# Minibinder variants against a bacterial FAS1-like dehydratase domain

A phenylalanine on one of the target's helices stands out at this site, with side chains from several strands of the starting binder gathered around it. The target is a bacterial FAS1-like dehydratase domain-containing protein, and the binder is a 91-residue minibinder. All structures and outcomes here are computed, and none has been measured in an experiment.

Target sequence: MVEFKTISYEAVTVGERFMSDDFLIKPEDVETFAFAVDDHHPWYFEDSPFGGKIAHPVLLGNQALLMRHSKYIVPAGLHAKMHFEFVEPIRVGMRVRTRGKVIDKYEKRGRHYMATEFETRDEENGTVLTRGRFTQMIFPESGVHRETTNG

Starting binder sequence: LSIADLPEGEDDEITAYLHVGGGRVAVLGNGEYLGIIRLENPEESISDFLRELAARNKRVRLVAKVDEDREENLRRSLREVPVPVEIRVTR

Backbone model:
Amino acid sequence: MVEFKTISYEAVTVGERFMSDDFLIKPEDVETFAFAVDDHHPWYFEDSPFGGKIAHPVLLGNQALLMRHSKYIVPAGLHAKMHFEFVEPIRVGMRVRTRGKVIDKYEKRGRHYMATEFETRDEENGTVLTRGRFTQMIFPESGVHRETTNG
Amino acid sequence: LSIADLPEGEDDEITAYLHVGGGRVAVLGNGEYLGIIRLENPEESISDFLRELAARNKRVRLVAKVDEDREENLRRSLREVPVPVEIRVTR
Repeated sequence: MVEFKTISYEAVTVGERFMSDDFLIKPEDVETFAFAVDDHHPWYFEDSPFGGKIAHPVLLGNQALLMRHSKYIVPAGLHAKMHFEFVEPIRVGMRVRTRGKVIDKYEKRGRHYMATEFETRDEENGTVLTRGRFTQMIFPESGVHRETTNG
Repeated sequence: LSIADLPEGEDDEITAYLHVGGGRVAVLGNGEYLGIIRLENPEESISDFLRELAARNKRVRLVAKVDEDREENLRRSLREVPVPVEIRVTR
């Protein structure tokens, strides 16, 4: 029953927070990622020096973008540049969650931008696994996406 | 990954990498990782997933990795999908 607005420059506020759903890292996630990017490093499939199998840090990159869906309808094609700092290895079996905060919004050359900081942590012990920031272009408020059909 | 996070563009190439045994599809756009989606019954749901991708994107293809004992069911479900398909069978 919760209705979300479409994300827009006017709707977003600096200081606004987002939180993803949790994500349990399973062997199948790591294996599928390895298949897709053709990266077959043994640590994705076998024990590593870090205790068990690990995931490529980029596997969780999309989690930072998904946390926006906790508050907004996000139209396709609004991705922007992302920067990651990889702090600790991501291990199979970890349950993780990403939390973010809007740190800025601004206009530049007629285009509107939102900047968000985020962290992904192991939910069991609070260890920071990645930190990052993304800046995305967003549109002025359109209010309602209307698709009228002549039918 | 939701469909809403996928790029929309006439020149974008979308490749879906289905790992049947893992019940997941990873999606790349122009060689960049876009995300991973869990598919509860891959043989039953992949064709609808691909039709939706193809409706939103100009060029979509599938690369699938499947065990021998599931190959026939997968090929059956993919018979009429409107995208190029490559199937890699594992023993």

That phenylalanine, target Phe35, meets binder Tyr17, Val63, Lys65 and Arg88. Nearby, target Asp29 forms salt bridges with binder Arg24 and Arg38, while target Phe33, Val58 and Leu59 surround binder Tyr33. Each variant is made from the running best and compared with it, beginning with the starting design.

1. Predicted binding after L18Y is about the same. Binder Leu18, on the first strand, only grazes target Phe35, and tyrosine does likewise, so the larger ring seems to find little to engage. Elsewhere, binder His19 loses its hydrogen bond to target Thr32, while binder Ala26 and Arg38 reach target Thr32 and Phe23, respectively. The starting design remains the running best.

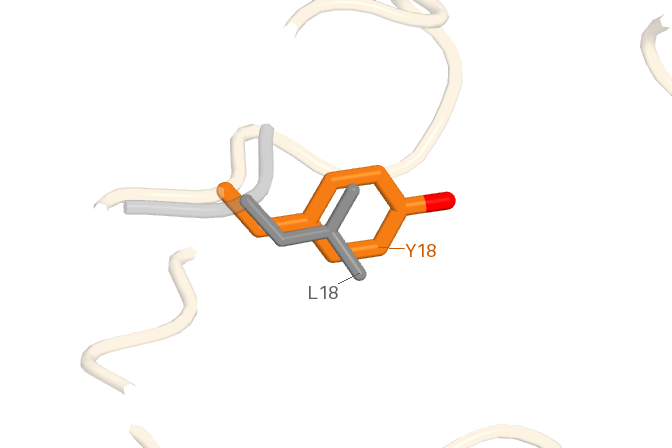
The L18Y substitution, with the old side chain gray and the new one orange; target residues, blue in the close-ups, are too distant to appear here. Throughout, dashed lines are the polar contacts of just the one model drawn; only those that persist from model to model count as bonds in the text.

2. Probably, R24N with V63Y leaves the binder holding the target less tightly, according to the prediction. On the second strand, binder Arg24 lies against target Glu28, Asp29 and Thr32. Asparagine hydrogen-bonds to Asp29 and Thr32 but gives up the salt bridge, and binder Ile36 loses touch with both residues. On the fourth strand, binder Tyr63 meets target Phe35 as valine does. Removing a positive charge beside an acidic patch is a plausible cause, though the substitutions are not tested apart. Neither is kept.

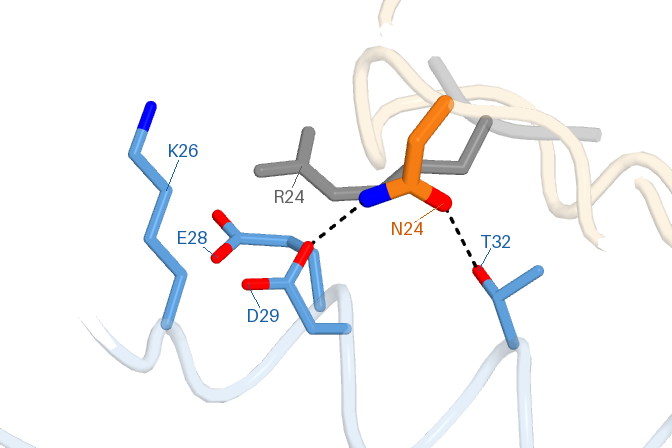
The R24N substitution beside target Lys26, Glu28, Asp29 and Thr32.

3. Due to H19F, the modelled interaction is reinforced. Binder His19, on the first strand, touches target Thr32 and hydrogen-bonds to it. Phenylalanine cannot make that bond, but it rests against both Glu31 and Thr32 of the target. Broader coverage of the helix may outweigh the loss, even with the hydrogen bond from binder Asp5 to target His69 also gone. This variant becomes the running best.

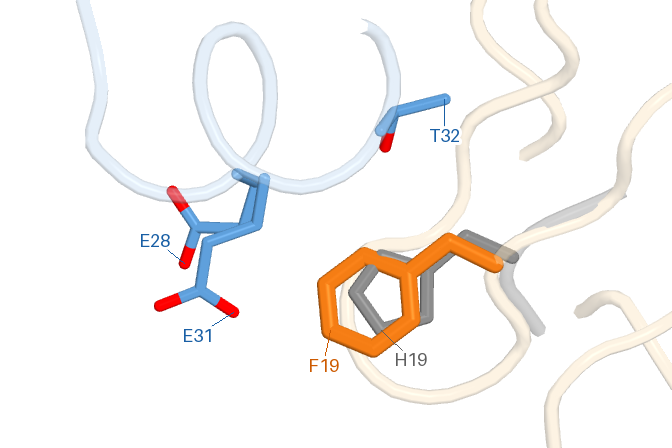
The H19F substitution beside target Glu28, Glu31 and Thr32.

4. Binding after Y33W and I36V is predicted to be much weaker. Both positions lie on the binder's third strand. Tyr33 nestles among target Phe33, Val58 and Leu59 and hydrogen-bonds to the Leu59 backbone, while binder Ile36 touches target Asp29. The variant cannot be placed reliably on the target, so its contacts are unknown. Tryptophan may be unable to reproduce tyrosine's fit and hydrogen bond, although the shorter valine could contribute. Both are dropped.

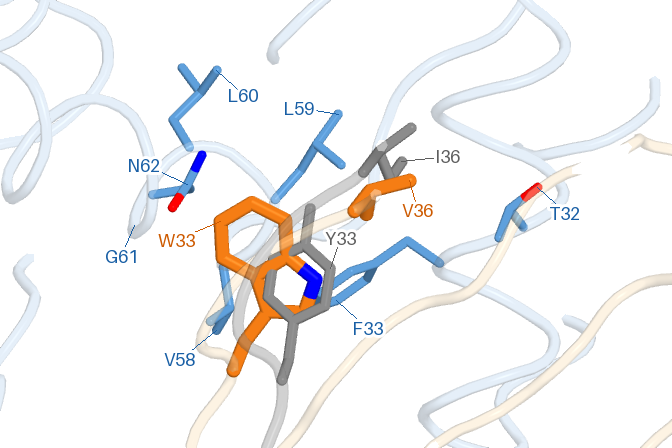
The Y33W and I36V substitutions, with target residues including Thr32, Phe33, Val58, Leu59 and Asn62.

5. Together, K65M and R88L are expected to leave the binder holding the target far less tightly. Binder Lys65 and Arg88, on the fourth and fifth strands, both lean on target Phe35. Hydrophobic replacements might seem suited to an aromatic ring, yet no dependable arrangement of the complex emerges. The original side chains may be useful because they combine long nonpolar stems with charged tips that tolerate water. The running best is unchanged.

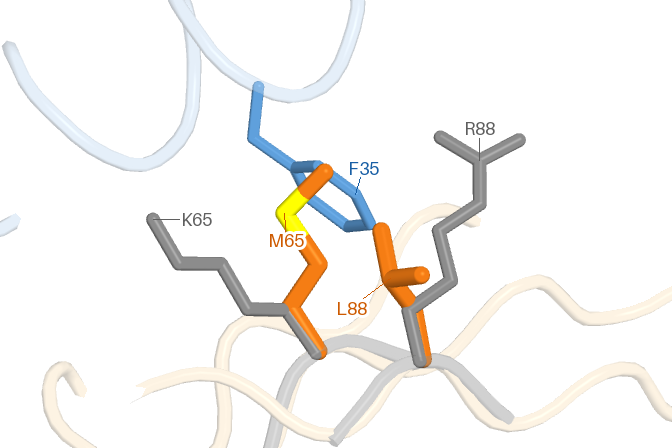
The R88L and K65M substitutions near target Phe35, with the variant overlaid on the earlier design's pose.

6. Due to Y33M, the computed interaction is severely undermined. Methionine is hydrophobic, as are target Phe33, Val58 and Leu59, but it has neither the flat ring nor the hydroxyl of binder Tyr33, and the binder's placement becomes uncertain. This lone substitution suggests that hydrophobicity is not enough for the pocket. Tyr33 stays.

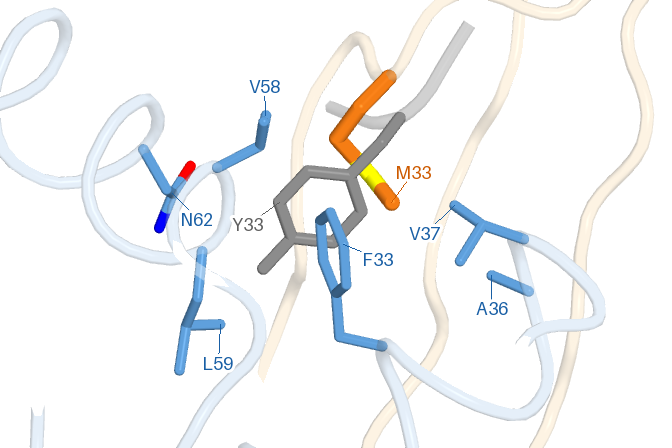
The Y33M substitution among target Phe33, Ala36, Val37, Val58, Leu59 and Asn62.

7. Predicted binding after D5A and K65L is much weaker. In the running best, binder Asp5 sits in a loop and only brushes target Leu66, His69 and Ala76, while binder Lys65 rests on target Phe35. The variant yields no trustworthy complex. As in variant 5, Lys65 becomes hydrophobic alongside another change, so suspicion falls on it without proof. Neither substitution is carried forward.

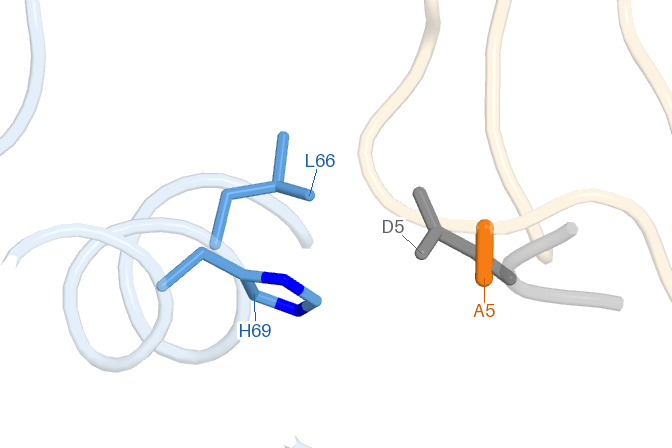
The D5A substitution near target Leu66 and His69, with the variant overlaid on the earlier design's pose.

8. In the prediction, F19N with G35T leaves the binder gripping the target far less tightly. Asparagine removes the binder ring that covers target Glu31 and Thr32. Threonine adds a branched side chain on the third strand, where binder Gly35 just reaches target Asn62. Lost coverage or new crowding could be responsible, but the variant's position is too uncertain to tell. Both are set aside.

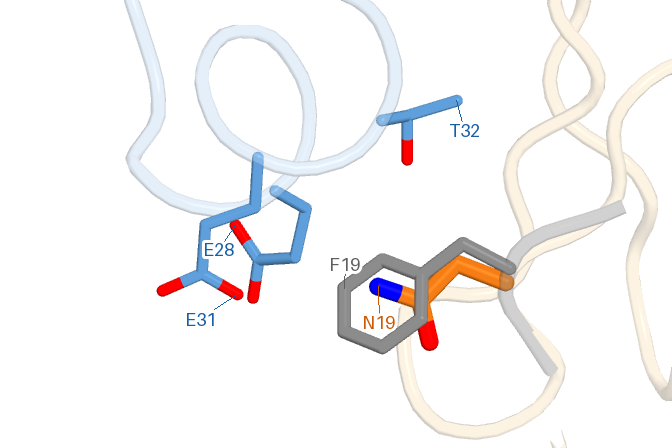
The F19N substitution beside target Glu28, Glu31 and Thr32.

9. Due to L1T, the predicted interaction is greatly undermined. Leu1, at the binder's amino terminus, makes glancing contact with target Leu66, and the smaller, more polar threonine finds no lasting partner. Meanwhile, binder Leu28 settles against target Ala36, and binder Lys65 gains a salt bridge to target Glu31. These contacts do not explain so large a loss. Leu1 is retained.

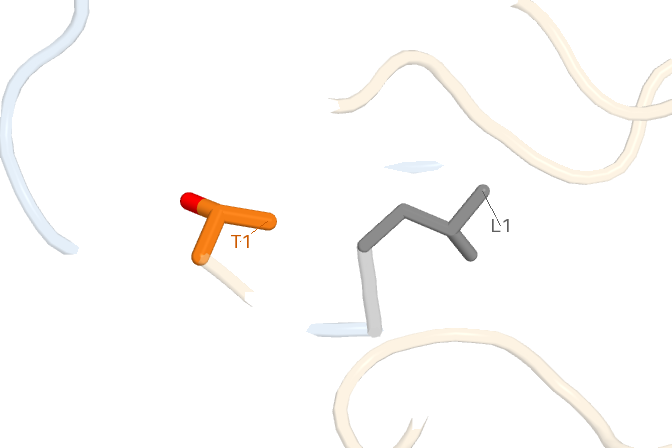
The L1T substitution, with the old binder overlaid on the new pose and no target residue near enough to draw.

10. Binding after P7V is computed to be much weaker. Binder Pro7 lies in a loop and scarcely reaches target Ala76, and with valine there is no well-defined complex. So light a contact hardly accounts for the result. Proline restricts the backbone, so its role may be to shape the loop. The substitution is not kept.

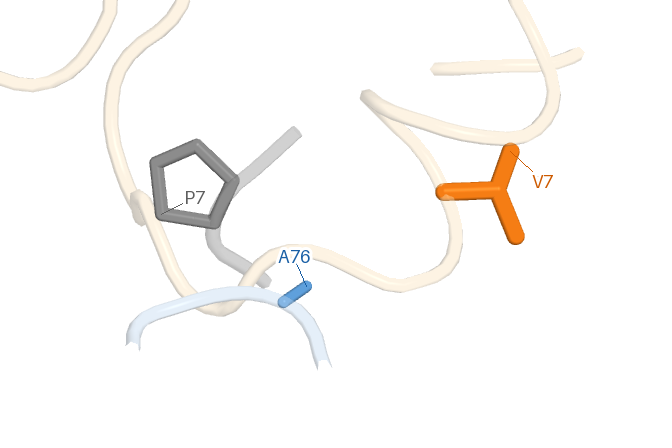
The P7V substitution near target Ala76, with the variant overlaid on the earlier design's pose.

11. Together, G22A and L28W are expected to leave the binder holding the target more tightly. On the second strand, binder Leu28 only skims target Ala36, whereas tryptophan spreads across target Phe33, Ala36 and Val37. In a binder loop, Ala22 firms up glycine's faint contact with target Glu28. A broad ring covering a hydrophobic patch is an appealing explanation, but neither substitution is tested alone. Both enter the running best.

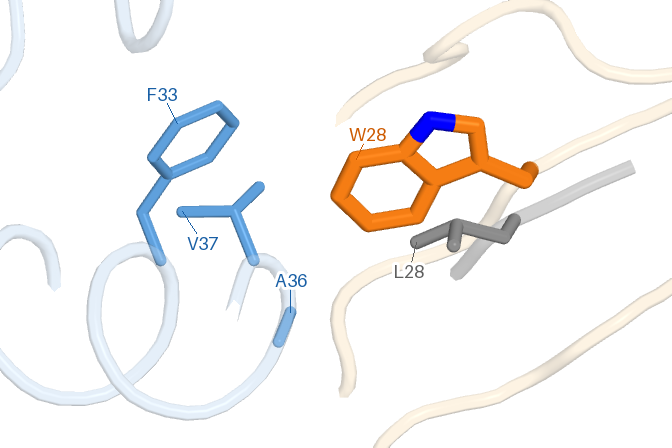
The L28W substitution beside target Phe33, Ala36 and Val37.

12. Due to A26L, the modelled interaction is badly undermined. Binder Ala26 sits between Arg24 and Trp28 on the second strand, in light contact with target Thr32 and Ala36. With leucine, the binder has no reliable placement. The strand probably passes too close to the helix to admit a bulky side chain, so light contact need not mean spare room. Ala26 stays.

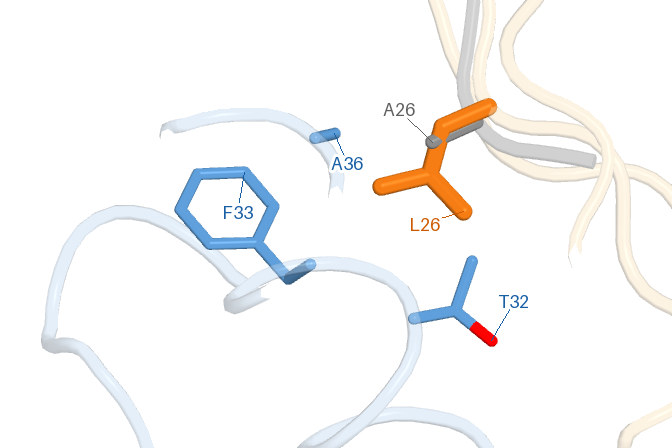
The A26L substitution near target Thr32, Phe33 and Ala36, with the variant overlaid on the earlier design's pose.

13. Predicted binding after A22L is essentially the same. Binder Ala22 touches target Glu28, and leucine extends to target Glu31 as well. Binder Phe19 gains contact with target Phe35 as binder Val63 loses it, and binder Ile36 reaches target Thr32. Extra nonpolar surface against charged glutamates may be worth little. The running best keeps Ala22.

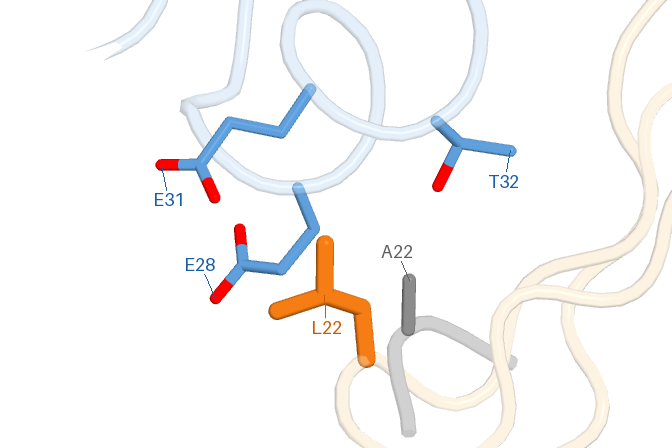
The A22L substitution beside target Glu28, Glu31 and Thr32.

14. By the prediction, Y33A leaves the binder holding the target far less tightly. Binder Tyr33 now contacts target Phe33, Val58, Leu59 and Asn62 and retains its hydrogen bond to the Leu59 backbone. Alanine would leave most of that space empty, and no convincing complex forms. Together with the methionine result, this points to a need for tyrosine's shape and perhaps its hydroxyl. Tyr33 is retained.

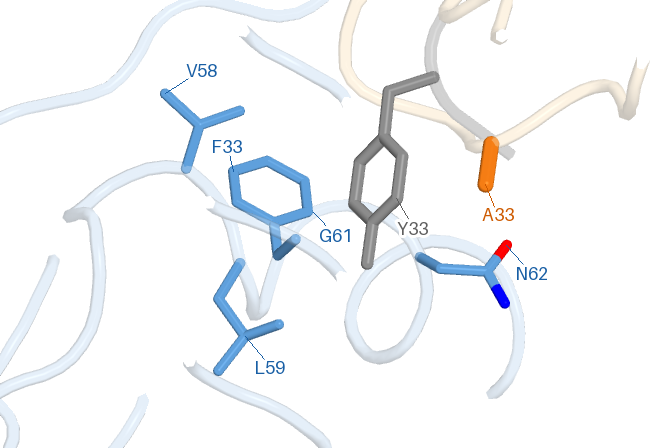
The Y33A substitution among target Phe33, Val58, Leu59, Gly61 and Asn62.

15. Due to L1F and L34S, the computed interaction is heavily undermined. Binder Leu1 grazes target Leu66, and binder Leu34, on the third strand, makes a backbone hydrogen bond to target Asn62. Serine could in principle keep that bond, so the old contacts offer no clear explanation, and the new ones cannot be established. Neither substitution is carried forward.

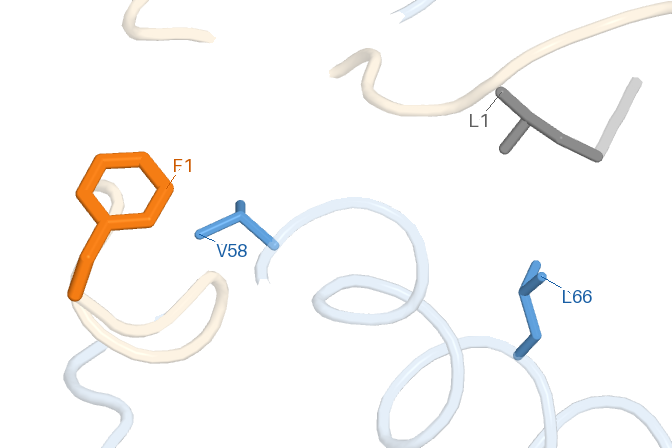
The L1F substitution near target Val58 and Leu66, with the variant overlaid on the earlier design's pose.

16. Binding after R24V and A64T is predicted to be much weaker. Binder Arg24 lies along target Glu28 and Thr32 and pairs with Asp29, whereas binder Ala64, on the fourth strand, only brushes target Phe35. The variant's placement is unresolved. Valine cannot form the salt bridge, which fits the loss in variant 2, but the added threonine may also matter. Both are dropped.

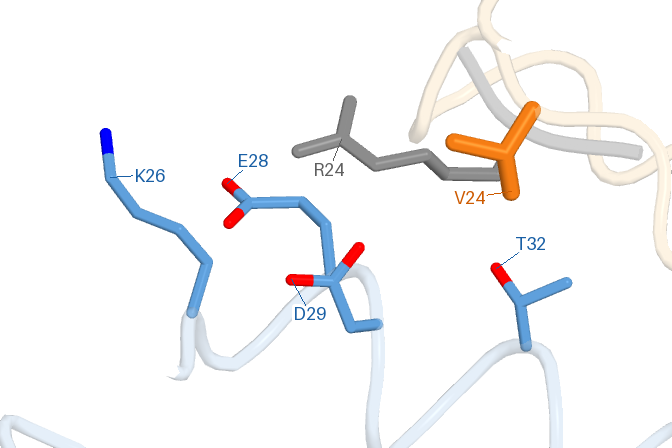
The R24V substitution near target Lys26, Glu28, Asp29 and Thr32, with the variant overlaid on the earlier design's pose.

17. Together, F19H and L34Q are expected to leave the binder holding the target more tightly. Binder His19 keeps phenylalanine's contacts with target Glu31 and Thr32 and also reaches target Phe35. Binder Gln34 preserves the backbone hydrogen bond to target Asn62. Since phenylalanine outranks histidine in variant 3, the gain may come from glutamine, or histidine may sit differently now that the binder has Ala22 and Trp28. Both substitutions are kept.

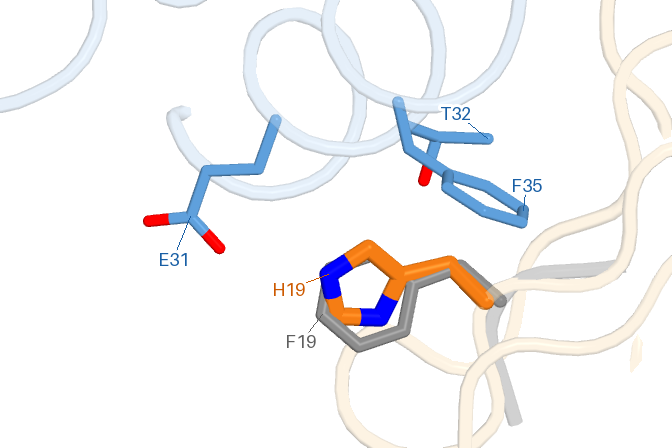
The F19H substitution beside target Glu31, Thr32 and Phe35.

Variant 17 is the best overall, ranking far above the start with a confidently predicted interface. Its net substitutions are G22A, L28W and L34Q, since position 19 returns to histidine.

Final binder sequence: LSIADLPEGEDDEITAYLHVGAGRVAVWGNGEYQGIIRLENPEESISDFLRELAARNKRVRLVAKVDEDREENLRRSLREVPVPVEIRVTR

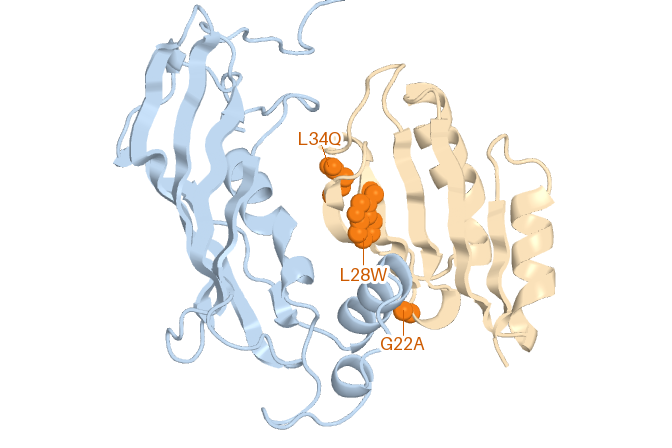
The whole final complex, with the target pale blue, the binder pale orange and the side chains that differ from the start as orange spheres.

The predictions favor a binder whose strands present aromatic rings to the target's hydrophobic helical surface. The clearest preference is for tyrosine at binder position 33, set among target Phe33, Val58, Leu59 and Asn62 and hydrogen-bonded to the Leu59 backbone. Beside it, binder Trp28 covers target Phe33, Ala36 and Val37, and binder Gln34 holds a backbone hydrogen bond to target Asn62, though each is favored only as part of a pair.

Along the target's acidic stretch, the favored designs keep binder Arg24 paired with target Asp29, with binder Ile36 close by. They place a ring, histidine or phenylalanine, at binder position 19 over target Glu31 and Thr32, and accept either alanine or leucine at binder position 22. Binder Tyr17 and Lys65 remain against target Phe35.

The predictions argue against replacing binder Tyr33, putting a side chain as bulky as leucine at binder position 26 and, on the evidence of paired substitutions, removing the charge of binder Arg24 or making Lys65 hydrophobic. They also favor leaving binder Leu1 and Pro7 alone, since both matter far more than their faint contacts suggest.